Replacements in an antibody Fv against a phage terminase small subunit

The starting design is an antibody Fv set against a largely helical stretch of the terminase small subunit from an unclassified Caudoviricetes phage.

Target: MSIPNLAIRRIRANVTACYLQTQERFEDVINSDQSLKVKRSRLRTLYVQMLTTLSITINVPSLEDLHDMACDLADEIDKELTRVTDELLEEGK

Starting design: VH: EVKLDETGGGLVQPGRPMKLSCVASGFKSLPKRMNWVRQSPEKGLEWVAQIRKNSILRETYYSDSVKGRFTISRDDSKSSVYLQMNNLRVEDMGIYYCTGKEGDEEYWGQGTSVTVSS VL: DVVMTQTPLSLPVSLGDQASISCRSSQSLVGFLDINFLRWYLQKPGQSPKVLIYKASNRESGVPDRFSGSGSGTDFTLKISRVEAEDLGVYFCSQDLQRPYTFGGGTKLEIK

Backbone model:
Amino acid sequence: MSIPNLAIRRIRANVTACYLQTQERFEDVINSDQSLKVKRSRLRTLYVQMLTTLSITINVPSLEDLHDMACDLADEIDKELTRVTDELLEEGK
Amino acid sequence: EVKLDETGGGLVQPGRPMKLSCVASGFKSLPKRMNWVRQSPEKGLEWVAQIRKNSILRETYYSDSVKGRFTISRDDSKSSVYLQMNNLRVEDMGIYYCTGKEGDEEYWGQGTSVTVSS
Amino acid sequence: DVVMTQTPLSLPVSLGDQASISCRSSQSLVGFLDINFLRWYLQKPGQSPKVLIYKASNRESGVPDRFSGSGSGTDFTLKISRVEAEDLGVYFCSQDLQRPYTFGGGTKLEIK
């Protein structure tokens, strides 16, 4: 096994673990009874973590499928973050 | 009801440009992953271009047959996607569909016809 | 590029028949999290394609349960348990594992 192939396998394994952990935490936020302010804070953290993952996987051909799915998860988190932010703005009126 | 509506097709001479538009309605926001796909009797269904947007990254992808000639773009404030087609060739003719992906959900417009003839 | 091959090209049926359509890819469509990146579409006359099945076996919202997708890797099958008139048209498979995304040549489901 060449050194480049081992490095790609390590990157794929680490990103996979990050993806699954983020997905689990996202589900927990959605289903939690926490305040909208707490939810917004948690969603911001998850979104930033996913953007870091995207920067690692972008333009790597052997990671294209993973990159696409990570983008989709980031998009779902961003969508929920926007929804929660909008609800907080409405409550402030 | 969500809809994607393509416009801008028609007759054009080889070597000339044409711009296609796709307007989304019924969505809260334009799907983050949008594509153009074309269909012709000779080649069937062909993926042409994709644009994805999140708050930091904007990614565009093109099939090799259109790279350097076509440009995909989006205007989220107008819920619209565009395809600027330059230096059109006869092999570019067909029905052009706008598609959107939101997670596992996929949406297709009704298509706009592009005829390239001298 | 991933080549997608469909058989048969034309599938004549009587209403109520079972129909089976095959799709083969030039390489495995198994990717991240062991997902098969394979979709099935139906294009009715005069309409754009509409998705029926995603990830090889999952029905899109609103698709009747008489449609089922199966297979993994390079060999995939779409089955229609009891063909209805509204099922007539051209069926396509496609892969979205890697760009360029590619489509099969289509299978026309038509009345005998």
């Amino acid at each position: 096994m060449s050194i480049p192939n081992l490095a790609i396998r390590r990157i794929r394994a680490n990103v996979t673990a990050c993806y699954l952990q983020t997905q689990e935490r996202f589900e927990d936020v959605i289903n939690s009874d926490q305040s909208l302010k707490v939810k917004r804070s948690r969603l911001r953290t998850l979104y930033v973590q996913m953007l870091t993952t995207l920067s690692i996987t972008i333009n790597v051909p052997s990671l294209e499928d993973l990159h696409d799915m990570a983008c989709d998860l980031a998009d779902e988190i961003d969508k929920e973050l926007t929804r929660v932010t909008d609800e907080l703005l409405e409550e402030g009126k | 009801e969500v809809k994607l509506d393509e416009t801008g097709g028609g007759l054009v001479q080889p070597g000339r440009p044409m711009k296609l538009s796709c307007v989304a309605s019924g969505f809260k926001s334009l799907p983050k992953r949008m594509n153009w796909v074309r269909q012709s009797p000779e080649k069937g269904l062909e993926w042409v271009a994709q644009i994805r947007k999140n708050s930091i990254l904007r990614e565009t992808y093109y099939s090799d047959s259109v790279k350097g000639r076509f440009t995909i773009s989006r205007d989220d404030s107008k819920s619209s996607v565009y395809l600027q087609m330059n230096n059109l060739r006869v092999e570019d003719m067909g029905i052009y569909y706008c598609t959107g992906k939101e997670g596992d959900e996929e949406y297709w417009g009704q298509g706009t016809s592009v005829t390239v003839s001298s | 590029d991933v080549v997608m091959t469909q058989t048969p090209l034309s599938l004549p049926v009587s209403l109520g028949d079972q129909a089976s359509i095959s799709c083969r890819s030039s390489q495995s469509l198994v990717g991240f999290l062991d997902i098969n990146f394979l979709r099935w579409y139906l294009q009715k006359p005069g309409q754009s394609p509409k998705v029926l099945i995603y990830k090889a076996s999952n029905r899109e919202s609103g698709v009747p349960d008489r449609f089922s997708g199966s297979g993994s890797g390079t060999d995939f099958t779409l089955k229609i348990s009891r063909v209805e008139a509204e099922d007539l048209g051209v069926y396509f498979c496609s892969q979205d594992l890697q760009r360029p995304y590619t489509f099969g040549g289509g299978t026309k489901l038509e009345i005998k």

All structures and outcomes here are a model's expectations, not measurements, and real binding may differ. H: and L: mark the binder's heavy and light chains, each numbered sequentially; unprefixed residues are the target's.

CDR-L1 lays L:F32, L:L33, L:I35 and L:F37 over a patch around Y19 and M69. In CDR-H2, H:I56 meets L51, H:L57 meets L54, and H:E59 hydrogen-bonds to H67. H:K32, H:R33, H:R52 and L:R99 pair with acids between E64 and D78, and H:E102 with K79. Each round is compared with the reference, the best design so far, which is initially this one.

1. Is L:F37L/L:Q98Y predicted to be a stronger or a weaker binder? Weaker, it seems. The L:F37 ring rests against D65 and M69, while the shorter leucine holds neither, and L:I35 also leaves M69. L:98, in CDR-L3, only grazes E64 either way, so the missing ring is the likelier cause.

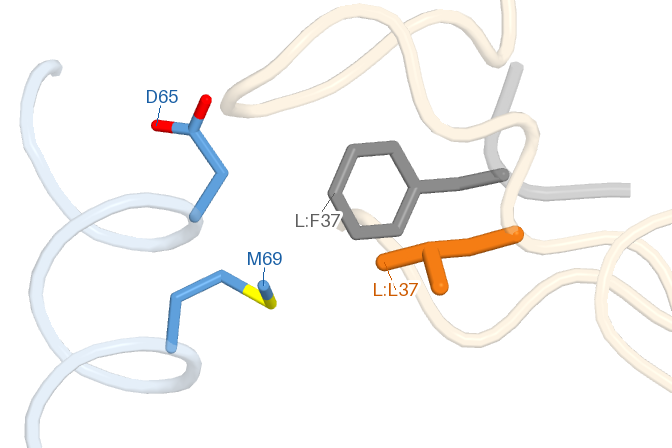
L:F37L beside D65 and M69, with the old side chain gray, the new one orange and target residues blue. Throughout, dashed lines are the polar contacts of just the one model drawn; only those that persist from model to model count as bonds in the text.

2. What is the predicted effect of H:N54T/L:F37Y on binding? Decline. Threonine gives the loosely placed H:54 a contact with C71, but tyrosine keeps only D65, perhaps because its hydroxyl fits poorly near the nonpolar M69. The bridge from H:E102 to K79 also goes.

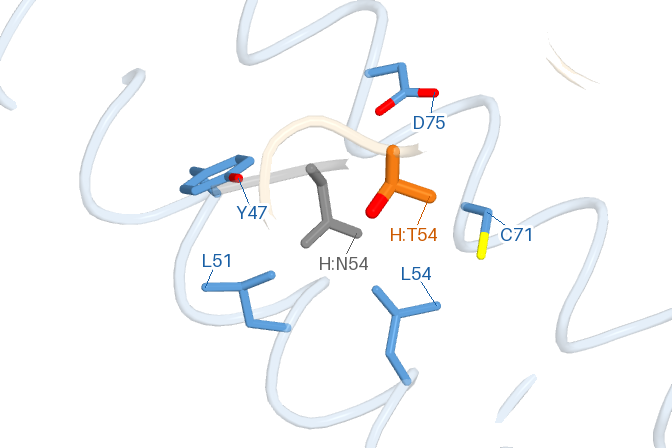
H:N54T with Y47, L51, L54, C71 and D75.

3. Before H:R33Y/H:N54E goes on an order sheet, is it expected to hurt binding? No, it is essentially neutral, and the reference stays. In CDR-H1, tyrosine trades arginine's salt bridge to D72 for a hydrogen bond and leans on D68, which may compensate. H:E54 finds no lasting partner.

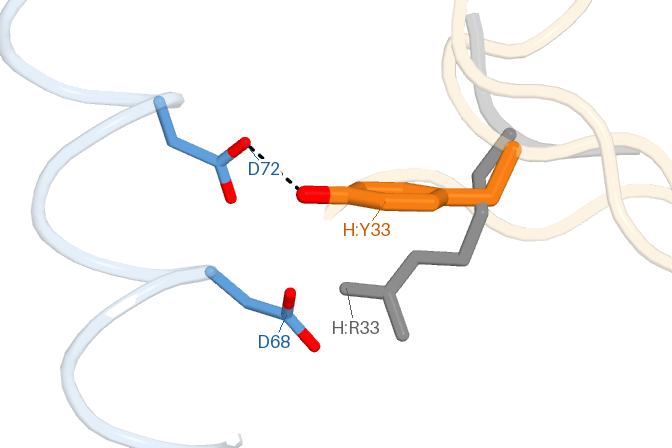
H:R33Y with D68 and D72, the old binder laid onto the new pose.

4. Which is modelled to bind more tightly, H:N54Y/H:E59G/L:F32Y/L:L97V or the reference? The reference, by far. Glycine surrenders I58 and H67, L:Y32 loses the phenylalanine's hold on T16 and Y19, and the shorter L:V97 merely brushes D65. H:Y54 adds little. The pose shifts, probably because both chains lose footing together.

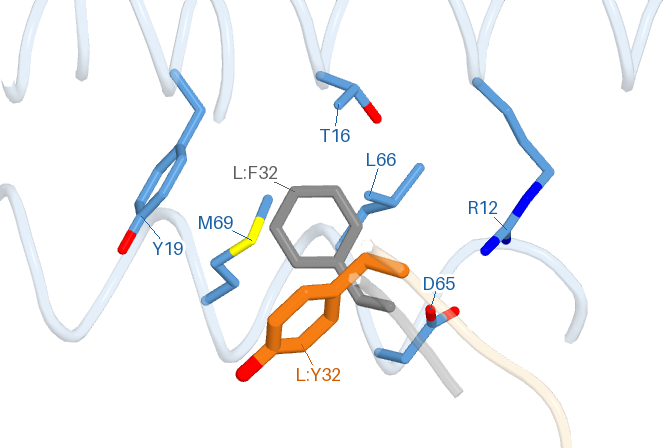
L:F32Y with T16, Y19, D65, L66 and M69.

5. Does H:K32N/H:R33K/H:N54Y/L:G31H reduce predicted binding? Yes, it does. H:N32 drops the D78 bridge, H:K33 keeps D72, and H:Y54 fills in between Y47 and D75. Histidine reaches M69, but its neighbors suffer: L:F32 loses its backbone hydrogen bond to D65, and L:L33 leaves Y19. Replacing the flexible glycine may distort CDR-L1.

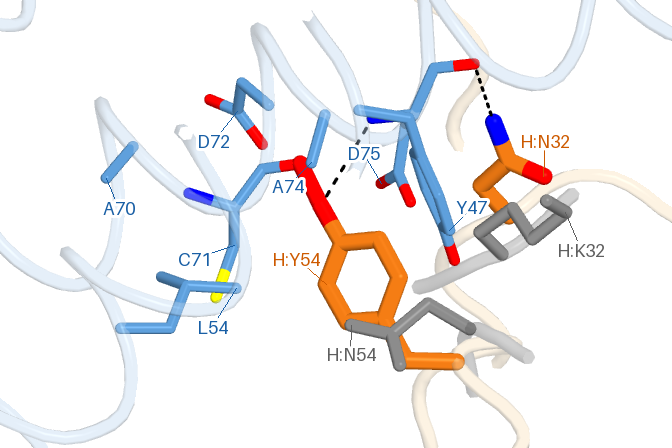
H:N54Y and H:K32N with Y47, L54, C71, A74 and D75.

6. Should H:L57F/L:F32I/L:I35S/L:L97P make a stronger or a weaker candidate? Much weaker, the prediction says. The model cannot place this variant reliably, so its contacts explain nothing. The light-chain replacements alter side chains that cover D65 and M69, a plausible cost, but the effect of H:L57F cannot be separated.

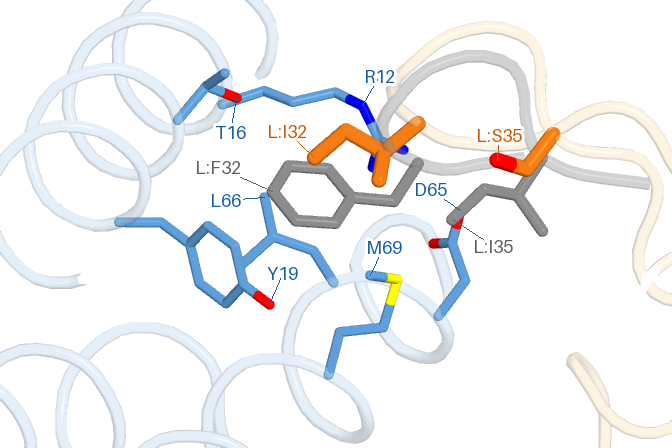
L:F32I and L:I35S near Y19, D65 and M69, the variant laid onto the earlier design's pose.

7. How is binding expected to respond to H:L57I/L:F32W/L:I35R/L:F37I? With a steep decline. Tryptophan keeps most of L:F32's partners and hydrogen-bonds to T16. However, H:I57 loses L54, L:R35 hardly reaches M69, and L:I37 loses D65 and M69. Thinner nonpolar cover probably outweighs the added bond.

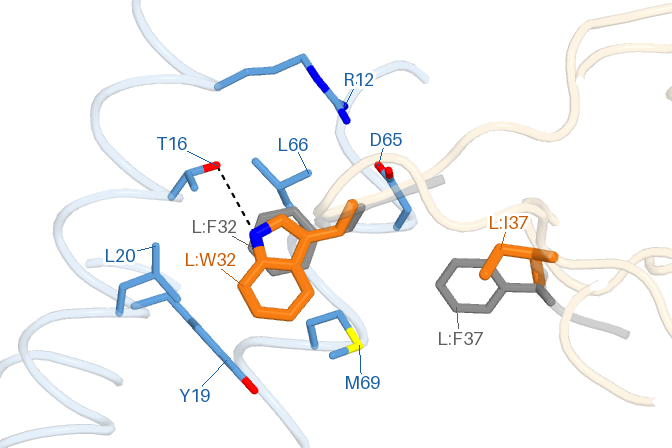
L:F32W and L:F37I with T16, Y19, D65, L66 and M69.

8. Would ordering H:I56R/L:G31W mean a loss of predicted binding? Yes, a large one, and no dependable pose emerges. Arginine puts a charge where isoleucine meets the nonpolar L51, and tryptophan adds bulk where glycine skims R12 and D65. Either could be disruptive, but contacts cannot confirm it.

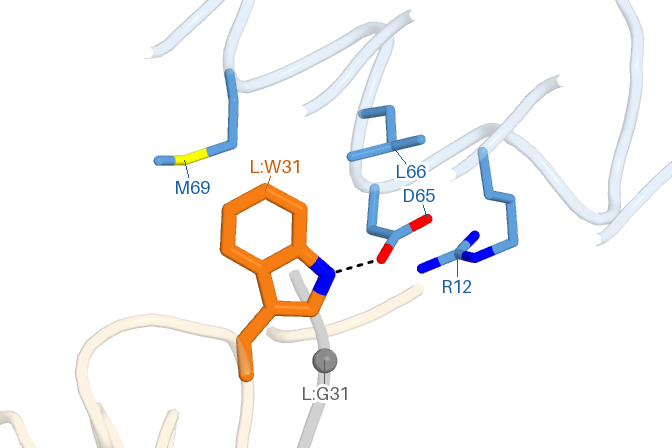
L:G31W with R12, D65, L66 and M69.

9. Does the model expect tighter binding from H:R33Q/L:F32M/L:L33Q/L:F37W or the reference? The reference, by a wide margin. Uncharged H:Q33 loses D72, L:Q33 gives up Y19 while hydrogen-bonding to Q23, and L:W37 retains only M69. Methionine preserves most of L:F32's contacts, so the damage may lie mainly with the others.

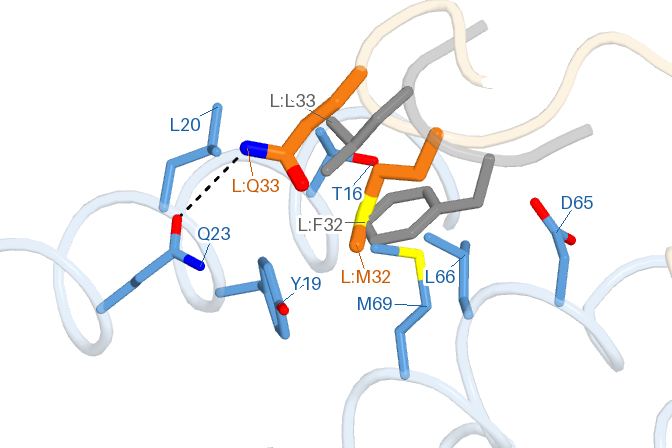
L:F32M and L:L33Q with T16, Y19, L20, Q23 and M69.

10. Does H:R33Y/H:R52K lower modelled binding? Yes, it lowers it. Tyrosine again engages D68 and D72, while lysine bridges to D68 in place of arginine's D72 and D75. L:F37 also slips off M69. Since round 3 tolerates H:R33Y, suspicion falls on the lysine or the pairing.

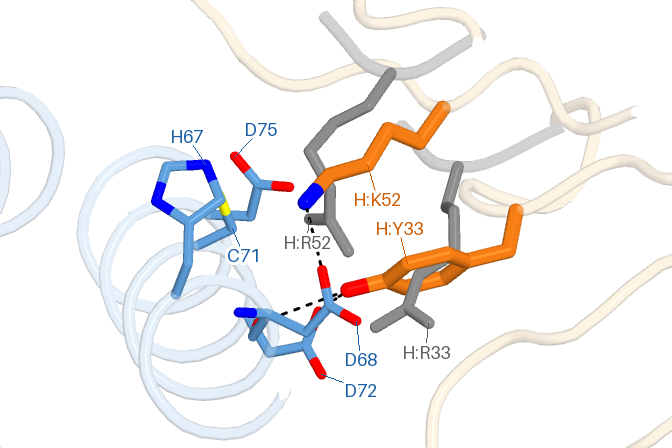
H:R52K and H:R33Y with D68, C71, D72 and D75.

11. Is H:L57F/H:G103K a stronger or a weaker candidate in the model? Stronger, it seems, and it becomes the reference. Where leucine reaches only L54, the broader phenylalanine also covers S55 and I58. In CDR-H3, lysine extends to the acidic E76 from a previously idle position. Both add contact without losses elsewhere, and either or both may explain the gain.

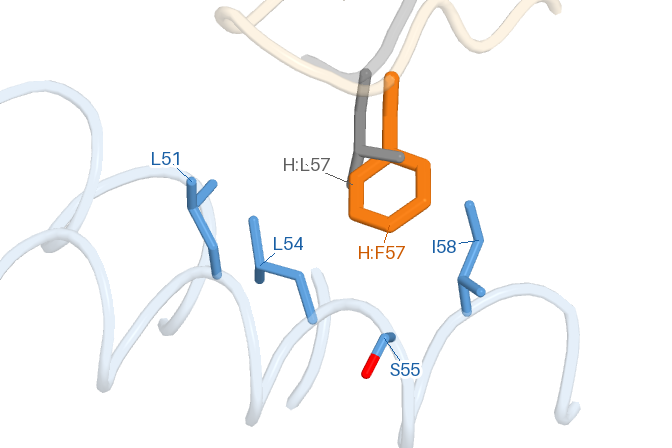
H:L57F with L51, L54, S55 and I58.

12. What verdict describes the predicted effect of H:S29F/L:F32A? Decline. H:29, in CDR-H1, stays clear of the target. Alanine keeps the backbone bond to D65 and touches L66 and M69, but cannot reach T16 or Y19, and L:F37 loses M69. The ring probably serves to span both helices.

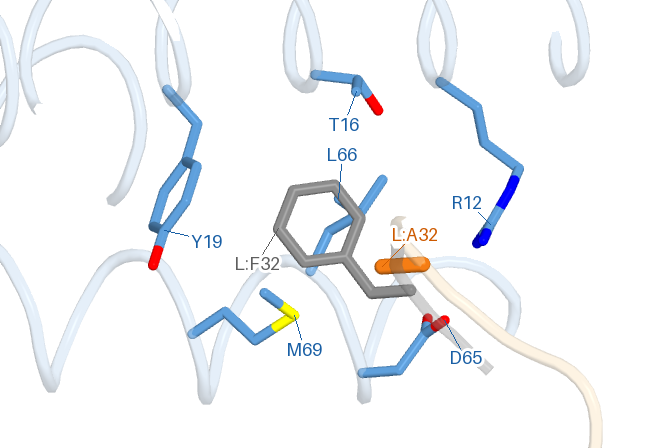
L:F32A with T16, Y19, D65, L66 and M69.

13. Before H:K53V/H:E59Y/L:L33I/L:F37W is ordered, is binding predicted to suffer? Yes, badly. H:Y59 keeps I58 but loses H67, L:I33 loses Y19, and H:V53 gives up a faint contact with D75. H:R52's salt bridges also vanish. Tryptophan holds both D65 and M69 this time, so the other changes look more suspect.

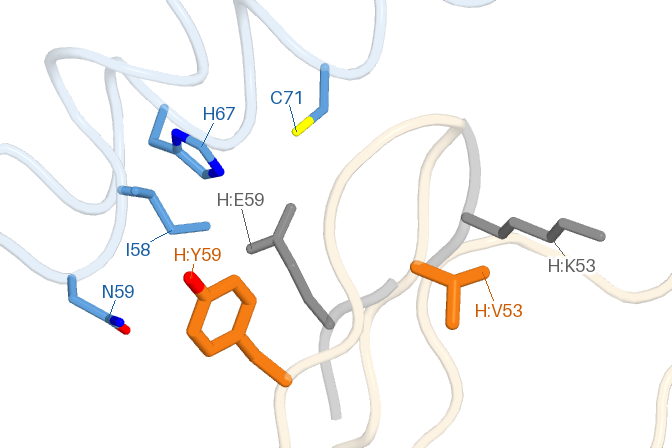
H:E59Y and H:K53V with I58, N59, H67 and C71.

14. Between H:S55Y/H:E59D/H:K103R/L:F37T and the reference, which has the higher computed affinity? The reference, by a long way. Tyrosine trades serine's hydrogen bonds to Y47 for broad contact extending to D75, and arginine forms a salt bridge with E76. Yet aspartate, apparently too short, misses I58 and H67, while threonine abandons D65 and M69. New contacts do not seem to repay those losses.

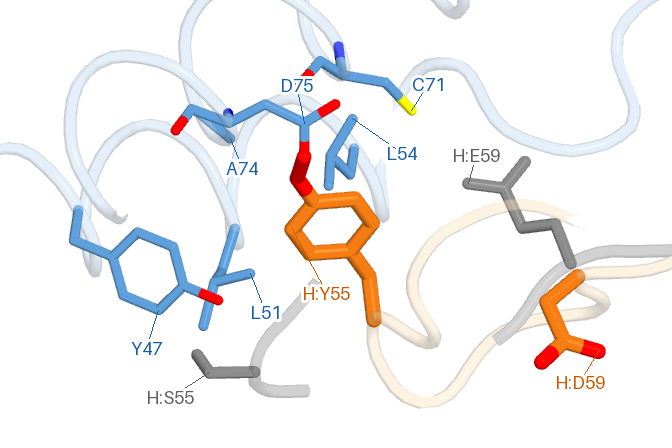
H:S55Y and H:E59D with Y47, L51, L54, C71 and D75, the old binder laid onto the new pose.

15. Does H:S29F/H:E102D reduce expected binding? No, it holds about level, and the reference stays. Phenylalanine now touches T82. Aspartate keeps the K79 bridge but lies near the like-charged E76, so small effects may cancel. This tolerance of H:S29F points to L:F32A as the cost in round 12.

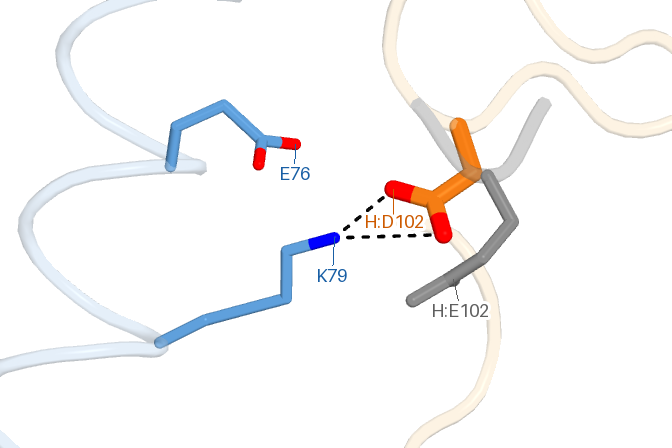
H:E102D with E76 and K79.

16. Is H:S29F/H:K32N/H:R33K/H:R52N predicted to bind more strongly or more weakly? More strongly, and it becomes the reference. H:F29 rests against K79, and H:K33 keeps the D72 bridge and D68 backbone bond while settling against D68. H:N32 gives up D78 but keeps D75, and H:N52 loses the bridges to D72 and D75, so these bridges appear dispensable here. The contacts do not fully explain the gain, and no replacement is isolated.

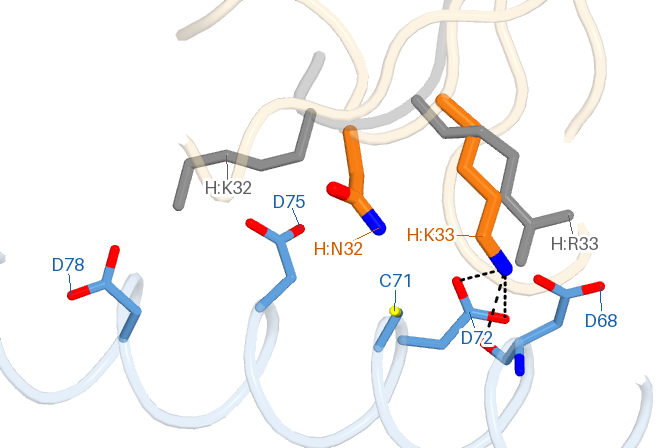
H:R33K and H:K32N with D68, C71, D72, D75 and D78.

The best design carries H:L57F/H:G103K from round 11 and H:S29F/H:K32N/H:R33K/H:R52N from round 16, with the light chain unchanged. It has a confidently modelled interface and is predicted to bind far better than the start.

Final design: VH: EVKLDETGGGLVQPGRPMKLSCVASGFKFLPNKMNWVRQSPEKGLEWVAQINKNSIFRETYYSDSVKGRFTISRDDSKSSVYLQMNNLRVEDMGIYYCTGKEKDEEYWGQGTSVTVSS VL: DVVMTQTPLSLPVSLGDQASISCRSSQSLVGFLDINFLRWYLQKPGQSPKVLIYKASNRESGVPDRFSGSGSGTDFTLKISRVEAEDLGVYFCSQDLQRPYTFGGGTKLEIK

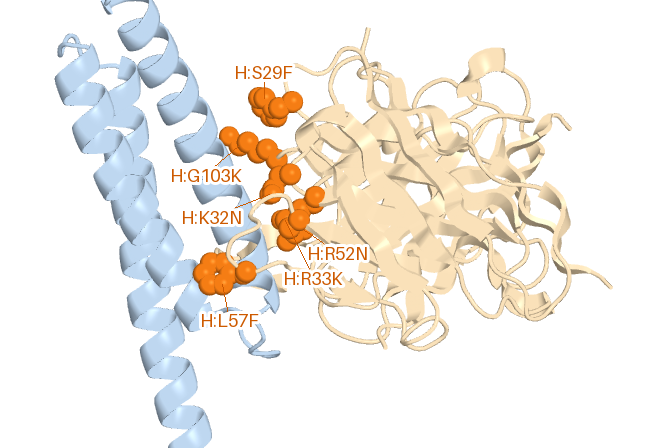
The whole final complex, with the target pale blue, the binder pale orange and side chains that differ from the start as orange spheres.

What does this target want? Most replacements come in groups, so the lessons are inferences. The predictions favor nonpolar cover in two areas. Around Y19 and M69, that means phenylalanines at L:32 and L:37, supported by L:L33 and L:I35. Along L51 to I58, it means H:I56 and a broad ring at H:57, with a glutamate at H:59 long enough to reach H67.

On the acidic helix, the predictions favor selective pairing: L:R99 with E64 and D68, a lysine at H:33 for D72 (arginine and tyrosine also serve), and a lysine at H:103 for E76. An acid at H:102 suits K79. Neutral asparagines can stand at H:32 and H:52 alongside H:F29 and H:K33, so not every target acid needs a positive partner.

The changes to avoid, by these predictions, are shrinking either CDR-L1 phenylalanine, adding bulk at L:G31, losing the H67 hydrogen bond, and putting polar or charged side chains on the nonpolar patches.